Side-chain requirements of a minibinder for a TetR/AcrR family regulator

The site on this bacterial TetR/AcrR family transcriptional regulator posed a problem of mixed chemistry. Its helices presented alanines and larger hydrophobic residues among glutamates and glutamines, so a binder had to cover nonpolar surface while leaving polar groups access to water or to a hydrogen-bonding partner.

Target sequence: MSSRTDTKKGTEDSSPARRRRVSAPERRELILDAALEVFARRGYHGSSIDEIAHAAGVSKALIYEHFPSKRDLHISLLELHIQEIFERLATAAATSDPGEVRLEAGVNAFLEFVETRRDAFRMLFRDAVEQDVAEMLLGVQQQVGAAVAGLIAAEPRTERGNREESARAIEMLGQLLAGAVQSLALWWGDHEEIPRERLVQVVMDFAWLGLERLRAGERFER

Starting 63-residue minibinder: GIREDFQDWLERMEGRTPDVILEEFKKELKKLKKKYGDKEFERAKFNMYGGFFLLFAESFANK

This is the structural model for those sequences.
Amino acid sequence: MSSRTDTKKGTEDSSPARRRRVSAPERRELILDAALEVFARRGYHGSSIDEIAHAAGVSKALIYEHFPSKRDLHISLLELHIQEIFERLATAAATSDPGEVRLEAGVNAFLEFVETRRDAFRMLFRDAVEQDVAEMLLGVQQQVGAAVAGLIAAEPRTERGNREESARAIEMLGQLLAGAVQSLALWWGDHEEIPRERLVQVVMDFAWLGLERLRAGERFER
Amino acid sequence: GIREDFQDWLERMEGRTPDVILEEFKKELKKLKKKYGDKEFERAKFNMYGGFFLLFAESFANK
């Protein structure tokens, strides 16, 4: 047995770091990390499996063992980061606080993702994507809007009318607010000198008129 | 299979509070991963997060 491992060309032994095999889950993660960097830099259409293999330090064959195609790799990576967004939003809102406080925490959690996961944000929200990916991302946005509506609906309020009409208005407000935050985050990419906390404040000020009216028992009917 | 087990889990969580659902989701993911192995778990994971998040959002009305 070589006491030095393959960390030196042509020898086999025995650096502890060089002797560890990379497991299949670790190889998958290496591929995903490299793919994220390449997709974020080049866009989906401008990137290739060859490029990703080179960035990951693996063969194309090894990539194909984990991901049957560039498309499957891309979708897997999108799904991974959407799962992270769901976890961040759920963690922020899983409290006994009033819905307004939970909404603010969720807005902050999303904007923190935007700030700290720039490659993922670019891949998810700024780059051109194929239609089926766009449909998946729209579905995710609608789920987030539904969660926002749920926080609004949980707020105490004086009932003033048809419950079904009020529920629909709350659904629309949830979708509106989720879309507005996404649009602000895209704009923020060109205005990064503005601190996250200020964006959170602006979002909550924007939303507050609707929430204030809802708490006073007013309706969005016209 | 894993899909049926997770659907049963979703049904068991109906009516629970958001904090309980989040903590139980973390436990259920670990359990399902151990039961079904990495490959099957990874194929199902995104759909499980989607179902969880919908349930979580609905739970804001629970006490």
């Amino acid at each position: 047995m070589s006491s030095r491992t393959d960390t030196k060309k042509g020898t086999e032994d025995s650096s502890p770091a060089r002797r560890r095999r990379v497991s299949a889950p670790e190889r998958r993660e290496l591929i995903l990390d490299a793919a994220l960097e390449v997709f974020a830099r080049r866009g989906y259409h401008g990137s290739s499996i060859d490029e990703i293999a080179h960035a990951a330090g693996v063969s194309k064959a090894l990539i194909y063992e984990h991901f049957p195609s560039k498309r499957d790799l891309h979708i897997s990576l999108l799904e991974l980061h959407i799962q992270e967004i769901f976890e961040r939003l759920a963690t922020a809102a899983a409290t006994s606080d009033p819905g307004e406080v939970r909404l603010e925490a969720g807005v902050n959690a999303f904007l923190e993702f935007v700030e700290t996961r720039r490659d993922a944000f670019r891949m998810l929200f700024r780059d051109a994507v194929e239609q089926d990916v766009a449909e998946m991302l729209l579905g995710v946005q609608q789920q987030v809007g539904a969660a926002v509506a749920g926080l609004i609906a949980a707020e105490p309020r004086t009932e003033r009318g048809n419950r079904e009409e009020s529920a629909r208005a709350i659904e629309m407000l949830g979708q509106l607010l989720a879309g507005a935050v996404q649009s602000l985050a895209l704009w923020w990419g060109d205005h990064e000198e503005i601190p996250r906390e200020r964006l959170v404040q602006v979002v909550m000020d924007f939303a507050w008129l609707g929430l204030e009216r809802l708490r006073a028992g007013e309706r969005f009917e016209r | 299979g894993i899909r049926e087990d997770f659907q049963d889990w979703l049904e068991r969580m109906e009516g629970r509070t958001p904090d309980v659902i989040l903590e139980e989701f973390k436990k259920e993911l670990k359990k399902l991963k151990k039961k079904y192995g990495d490959k099957e778990f990874e194929r199902a994971k995104f759909n499980m997060y989607g179902g969880f998040f919908l349930l979580f959002a609905e739970s804001f009305a629970n006490k």

All structures and changes in binding were computed, and none was measured. Each mutant was compared with its parent, the best design at that point. In the starting design, the binder's third helix supplied most of the interface, with further contacts from D19 and L22 on its second helix.

1. The predicted effect of E42I was strongly negative. In the parent, E42 on the binder's third helix made only marginal contact with target R28, and the mutant could not be placed reliably on the target. Isoleucine may have removed a useful attraction between opposite charges, although so light a contact did not readily explain the size of the loss.

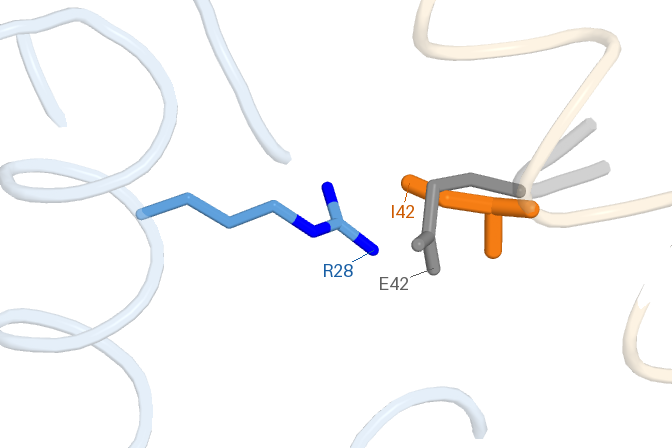
E42I overlaid on the parent's pose, with the old side chain in gray, the new one in orange and target R28 in blue. These views use one predicted model apiece and draw its polar contacts as dashes; the text goes by what most predictions agree on, which may be fewer bonds.

2. Y49L had a large negative predicted effect. Binder Y49, on the third helix, had rested against target Q83, F86 and E87 and formed a hydrogen bond to E87. The mutant gave no dependable model of the complex. Leucine lacks both the ring and the hydroxyl, so lost packing, the lost hydrogen bond or both could have been responsible.

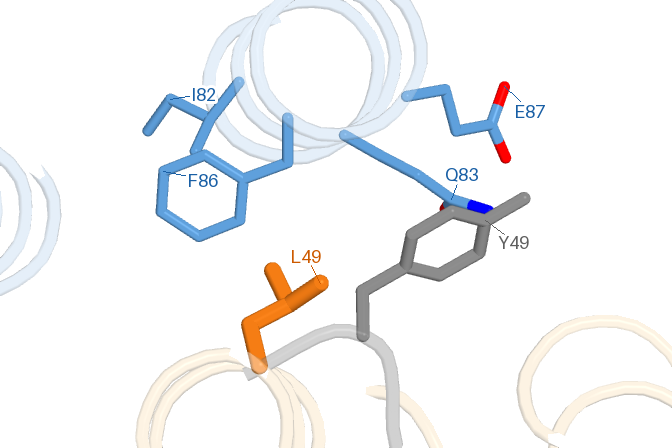
Y49L with target I82, Q83, F86 and E87.

3. For F46H, the predicted effect was strongly negative. The parent's F46, also on the third helix, lay against target E79, I82 and M136, whereas the mutant's position on the target was uncertain. Histidine retains a flat ring but is smaller and more polar, which probably made it a poor partner for the nonpolar side chains of I82 and M136.

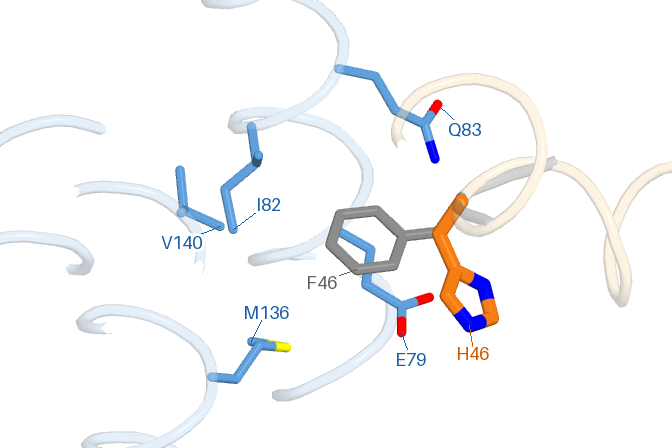
F46H overlaid on the parent's pose, with target E79, I82, Q83, M136 and V140.

4. F60D produced a large negative predicted effect. Near the end of the binder's third helix, F60 had covered target A93, G150 and L151, but aspartate kept no persistent contact with the target. A short, charged side chain is costly to remove from water, and this nonpolar patch presumably offered little in return.

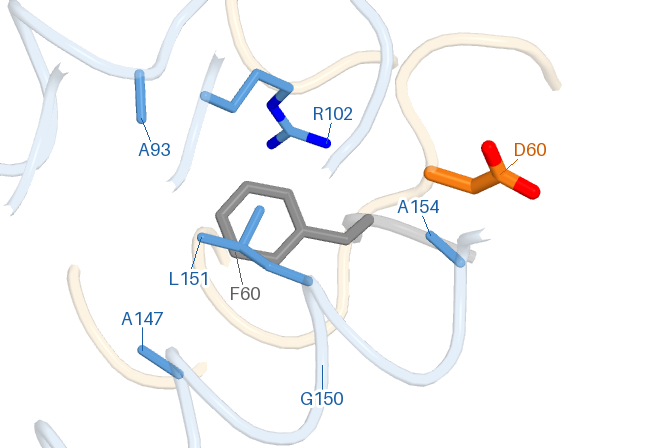
F60D with target A93, R102, A147, G150, L151 and A154.

5. With F53S, the predicted effect was again strongly negative. Binder F53 sat in the middle of the interface, reaching from the third helix to target F86 and L89 on one side and Q143, V144 and A147 on the other. No reliable arrangement emerged for the mutant. Serine was probably too small and polar to fill this largely hydrophobic space.

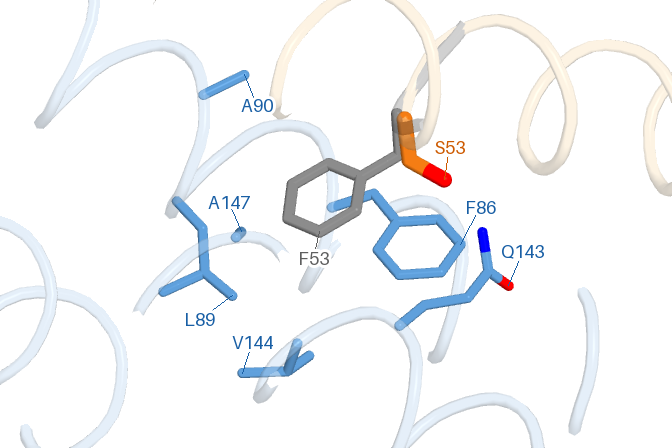
F53S overlaid on the parent's pose, with target F86, L89, A90, Q143, V144 and A147.

6. D38P was about neutral in predicted effect and was not retained. Neither aspartate nor proline at this third-helix position held a lasting contact with the target. Elsewhere, binder E42 gained a salt bridge to target R28, without a net benefit. Proline often disrupts helices, but it appeared to be tolerated here.

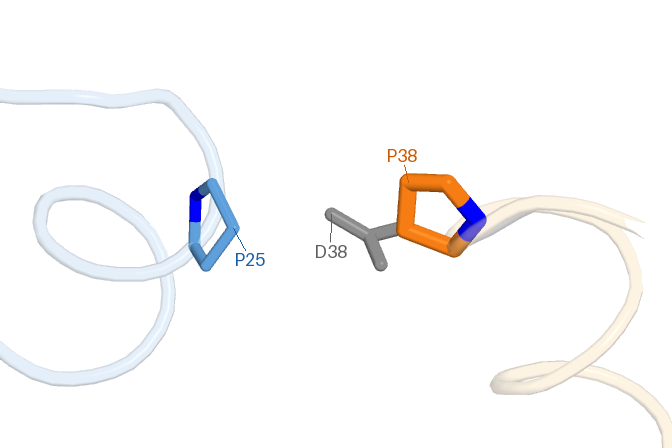
D38P with target P25.

7. The double mutant L22S+F60Y had a strongly negative predicted effect. In the parent, L22 on the second helix contacted target A90, T91 and A94, while F60 met target A93, G150 and L151. The mutant complex could not be modelled with confidence. Both mutations introduced hydroxyls at mostly nonpolar contacts, a plausible cost, but their contributions could not be separated.

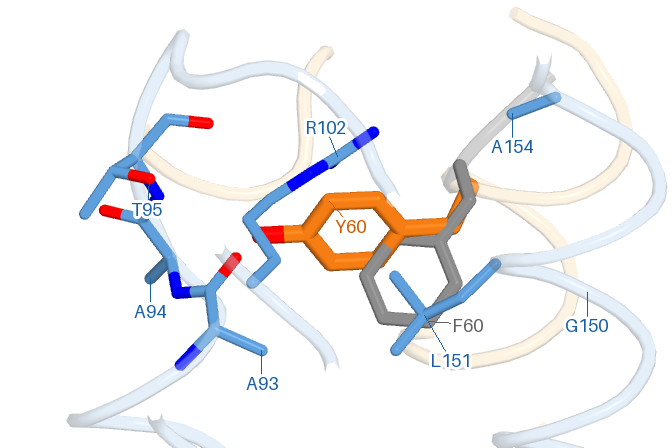
F60Y overlaid on the parent's pose, with target A93, A94, T95, R102, G150, L151 and A154.

8. For F46R+Y49A, the predicted effect was negative and large. Binder F46 had contacted target E79, I82 and M136, and binder Y49 had engaged target Q83, F86 and E87. The mutant had no well-defined placement. Arginine could in principle pair with E79, but any such gain was probably outweighed by the removal of two neighboring rings. Neither mutation was tested alone.

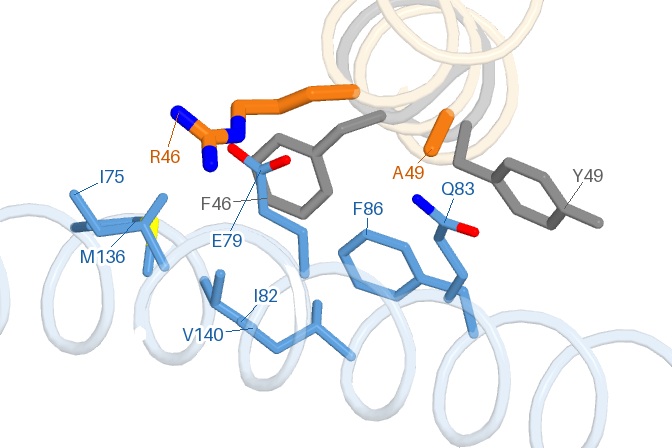
F46R+Y49A overlaid on the parent's pose, with target I75, E79, I82, Q83, F86, M136 and V140.

9. F53Y+F60Y gave a strongly negative predicted effect. The parent's F53 lay among target F86, L89, Q143, V144 and A147, and its F60 covered the patch around target L151. The mutant's binding geometry was uncertain. Because both rings were preserved, the result suggested that at least one added hydroxyl was hard to accommodate, without showing which.

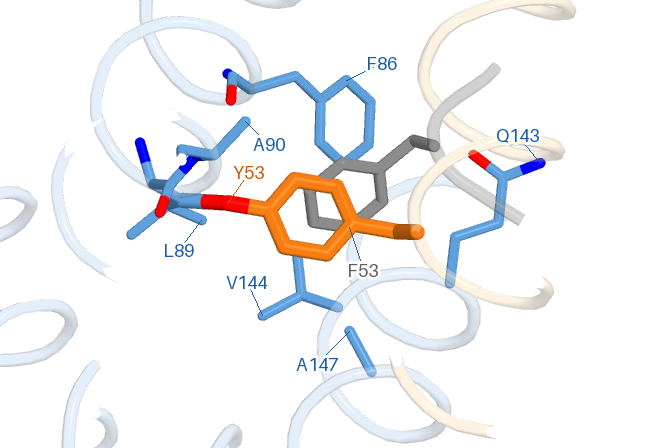
F53Y with target F86, L89, A90, Q143, V144 and A147.

10. The predicted effect of Y49F was strongly negative. This mutation removed only the hydroxyl of binder Y49, the residue hydrogen-bonded to target E87, and kept the ring that had lain against target Q83 and F86. Even so, no trustworthy complex was obtained. Together with Y49L, this implied that hydrophobic bulk was insufficient here and that the hydrogen bond mattered.

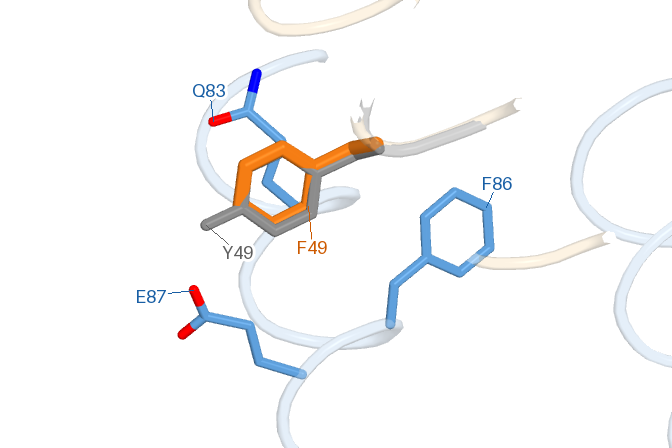
Y49F overlaid on the parent's pose, with target Q83, F86 and E87.

11. D19Q had a positive predicted effect, and the mutant became the parent. On the binder's second helix, D19 had contacted target A94. Glutamine preserved that contact, reached target T95 and formed a hydrogen bond to its backbone. The longer, neutral side chain, able to donate as well as accept hydrogen bonds, probably suited this target loop better.

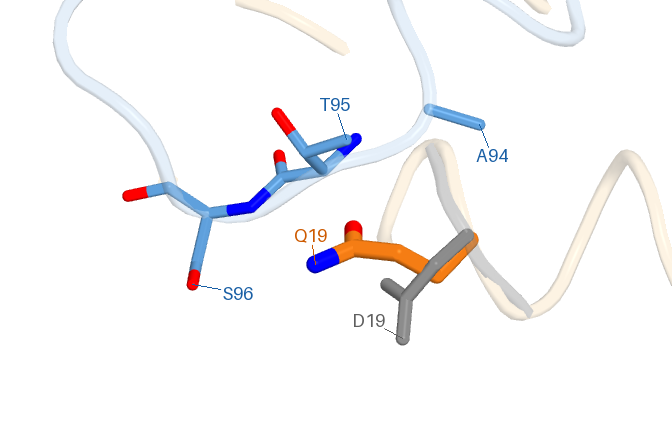
D19Q with target A94, T95 and S96.

12. For F53I, made in the D19Q parent, the predicted effect was negative. Isoleucine kept the contacts with target F86 and Q143 but lost those with L89, V144 and A147. Elsewhere, binder L54 met target Q143 and binder F60 met target R102, while binder L22 lost target T91. The branched side chain apparently could not match the ring's reach, despite being hydrophobic.

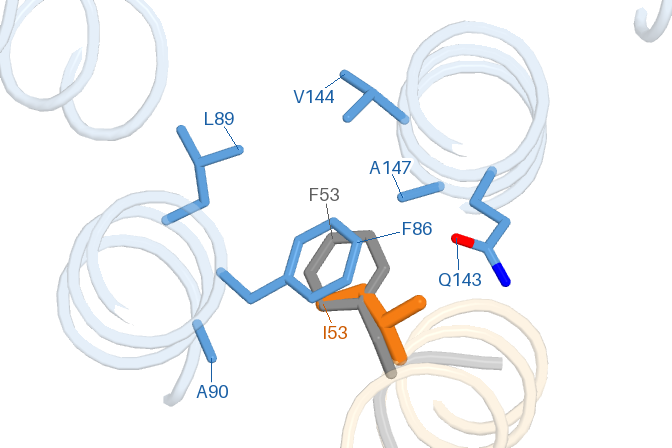
F53I with target F86, L89, A90, Q143, V144 and A147.

13. The predicted effect of F60L was positive, and it was carried forward with D19Q. In the parent, F60 contacted target A93, A147, G150 and L151, and leucine retained all but A93. The contacts alone did not explain the gain. Given the result for F60D, the patch seemed to favor a nonpolar side chain, with leucine perhaps fitting more easily than a rigid ring.

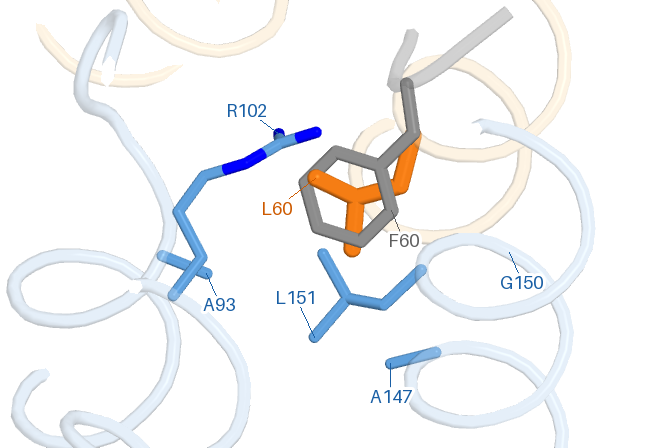
F60L with target A93, R102, A147, G150 and L151.

14. G50K+K63Q yielded a positive predicted effect, and both mutations entered the parent. On the binder's third helix, K50 kept the backbone hydrogen bond that glycine had made to target Q143. At the binder's C-terminus, K63 had grazed target A154, whereas Q63 lightly contacted T95, S96, R102 and A154. Lysine may have stabilized the helix relative to glycine, and glutamine may have eased charge repulsion near R102, but neither mutation could be credited separately.

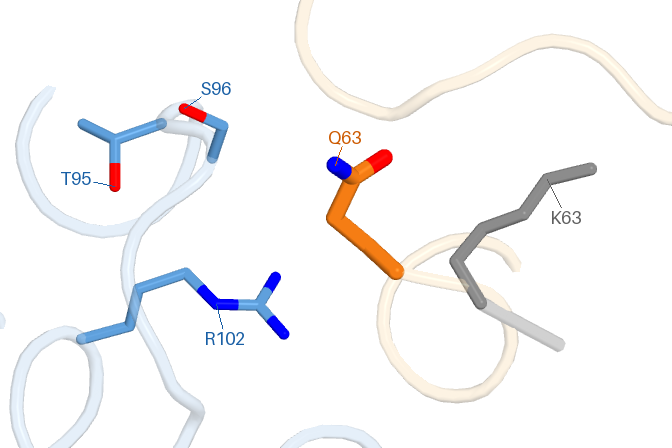
K63Q with target T95, S96 and R102.

15. L54F had an essentially neutral predicted effect, leaving the parent unchanged. Leucine and phenylalanine at this third-helix position both made only glancing contact with target Q143. The position seemed to lie at the rim of the interface, where a larger side chain found little more to cover.

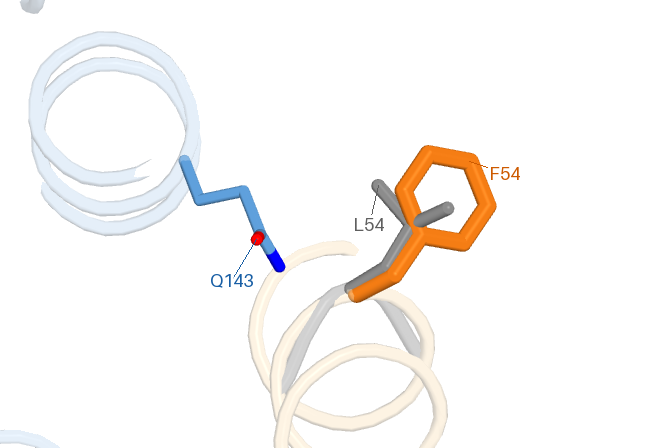
L54F with target Q143.

16. With F53N, the predicted effect was negative, and the parent was kept. Like isoleucine, asparagine at this binder position contacted target F86 and Q143 but lost L89, V144 and A147. The shared pattern suggested that filling the space mattered, whatever the polarity of the replacement. The penalty was milder than for serine, although those mutants had different parents.

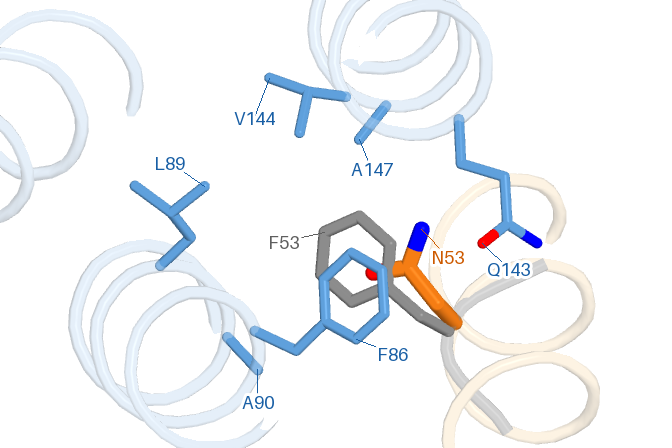
F53N with target F86, L89, A90, Q143, V144 and A147.

The best design overall was D19Q+G50K+F60L+K63Q. Its predicted binding was far better than that of the starting design, and its interface was modelled with confidence.

Final sequence: GIREDFQDWLERMEGRTPQVILEEFKKELKKLKKKYGDKEFERAKFNMYKGFFLLFAESLANQ

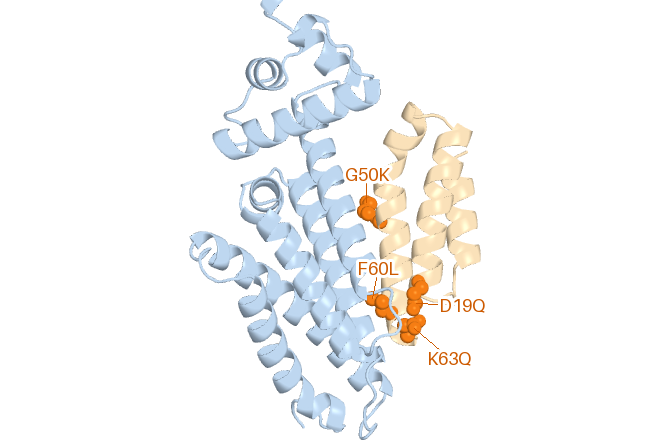
The final complex, with the target in pale blue, the binder in pale orange and the side chains that differ from the start as orange spheres.

The predictions favored a binder helix with an aromatic core: F46 against target I82 and M136, Y49 with its hydroxyl available to target E87, and F53 spanning the space between target F86, L89, V144 and A147. Binder L22, F52, F56 and A57 covered the adjoining alanine-rich surface, although none was varied alone. Binder position 60 favored a nonpolar side chain, with leucine preferred to phenylalanine.

At the edges, the predictions favored polar binder residues, with Q19 bonding to the backbone of target T95 and E42 pairing with target R28. Binder K50 and Q63 were beneficial as a pair, while positions 38 and 54 tolerated the mutations tried. The predictions argued against smaller side chains at binder position 53, histidine at 46, aspartate at 60, isoleucine at 42, tyrosines at 53 and 60 together, and removal of the hydroxyl at 49.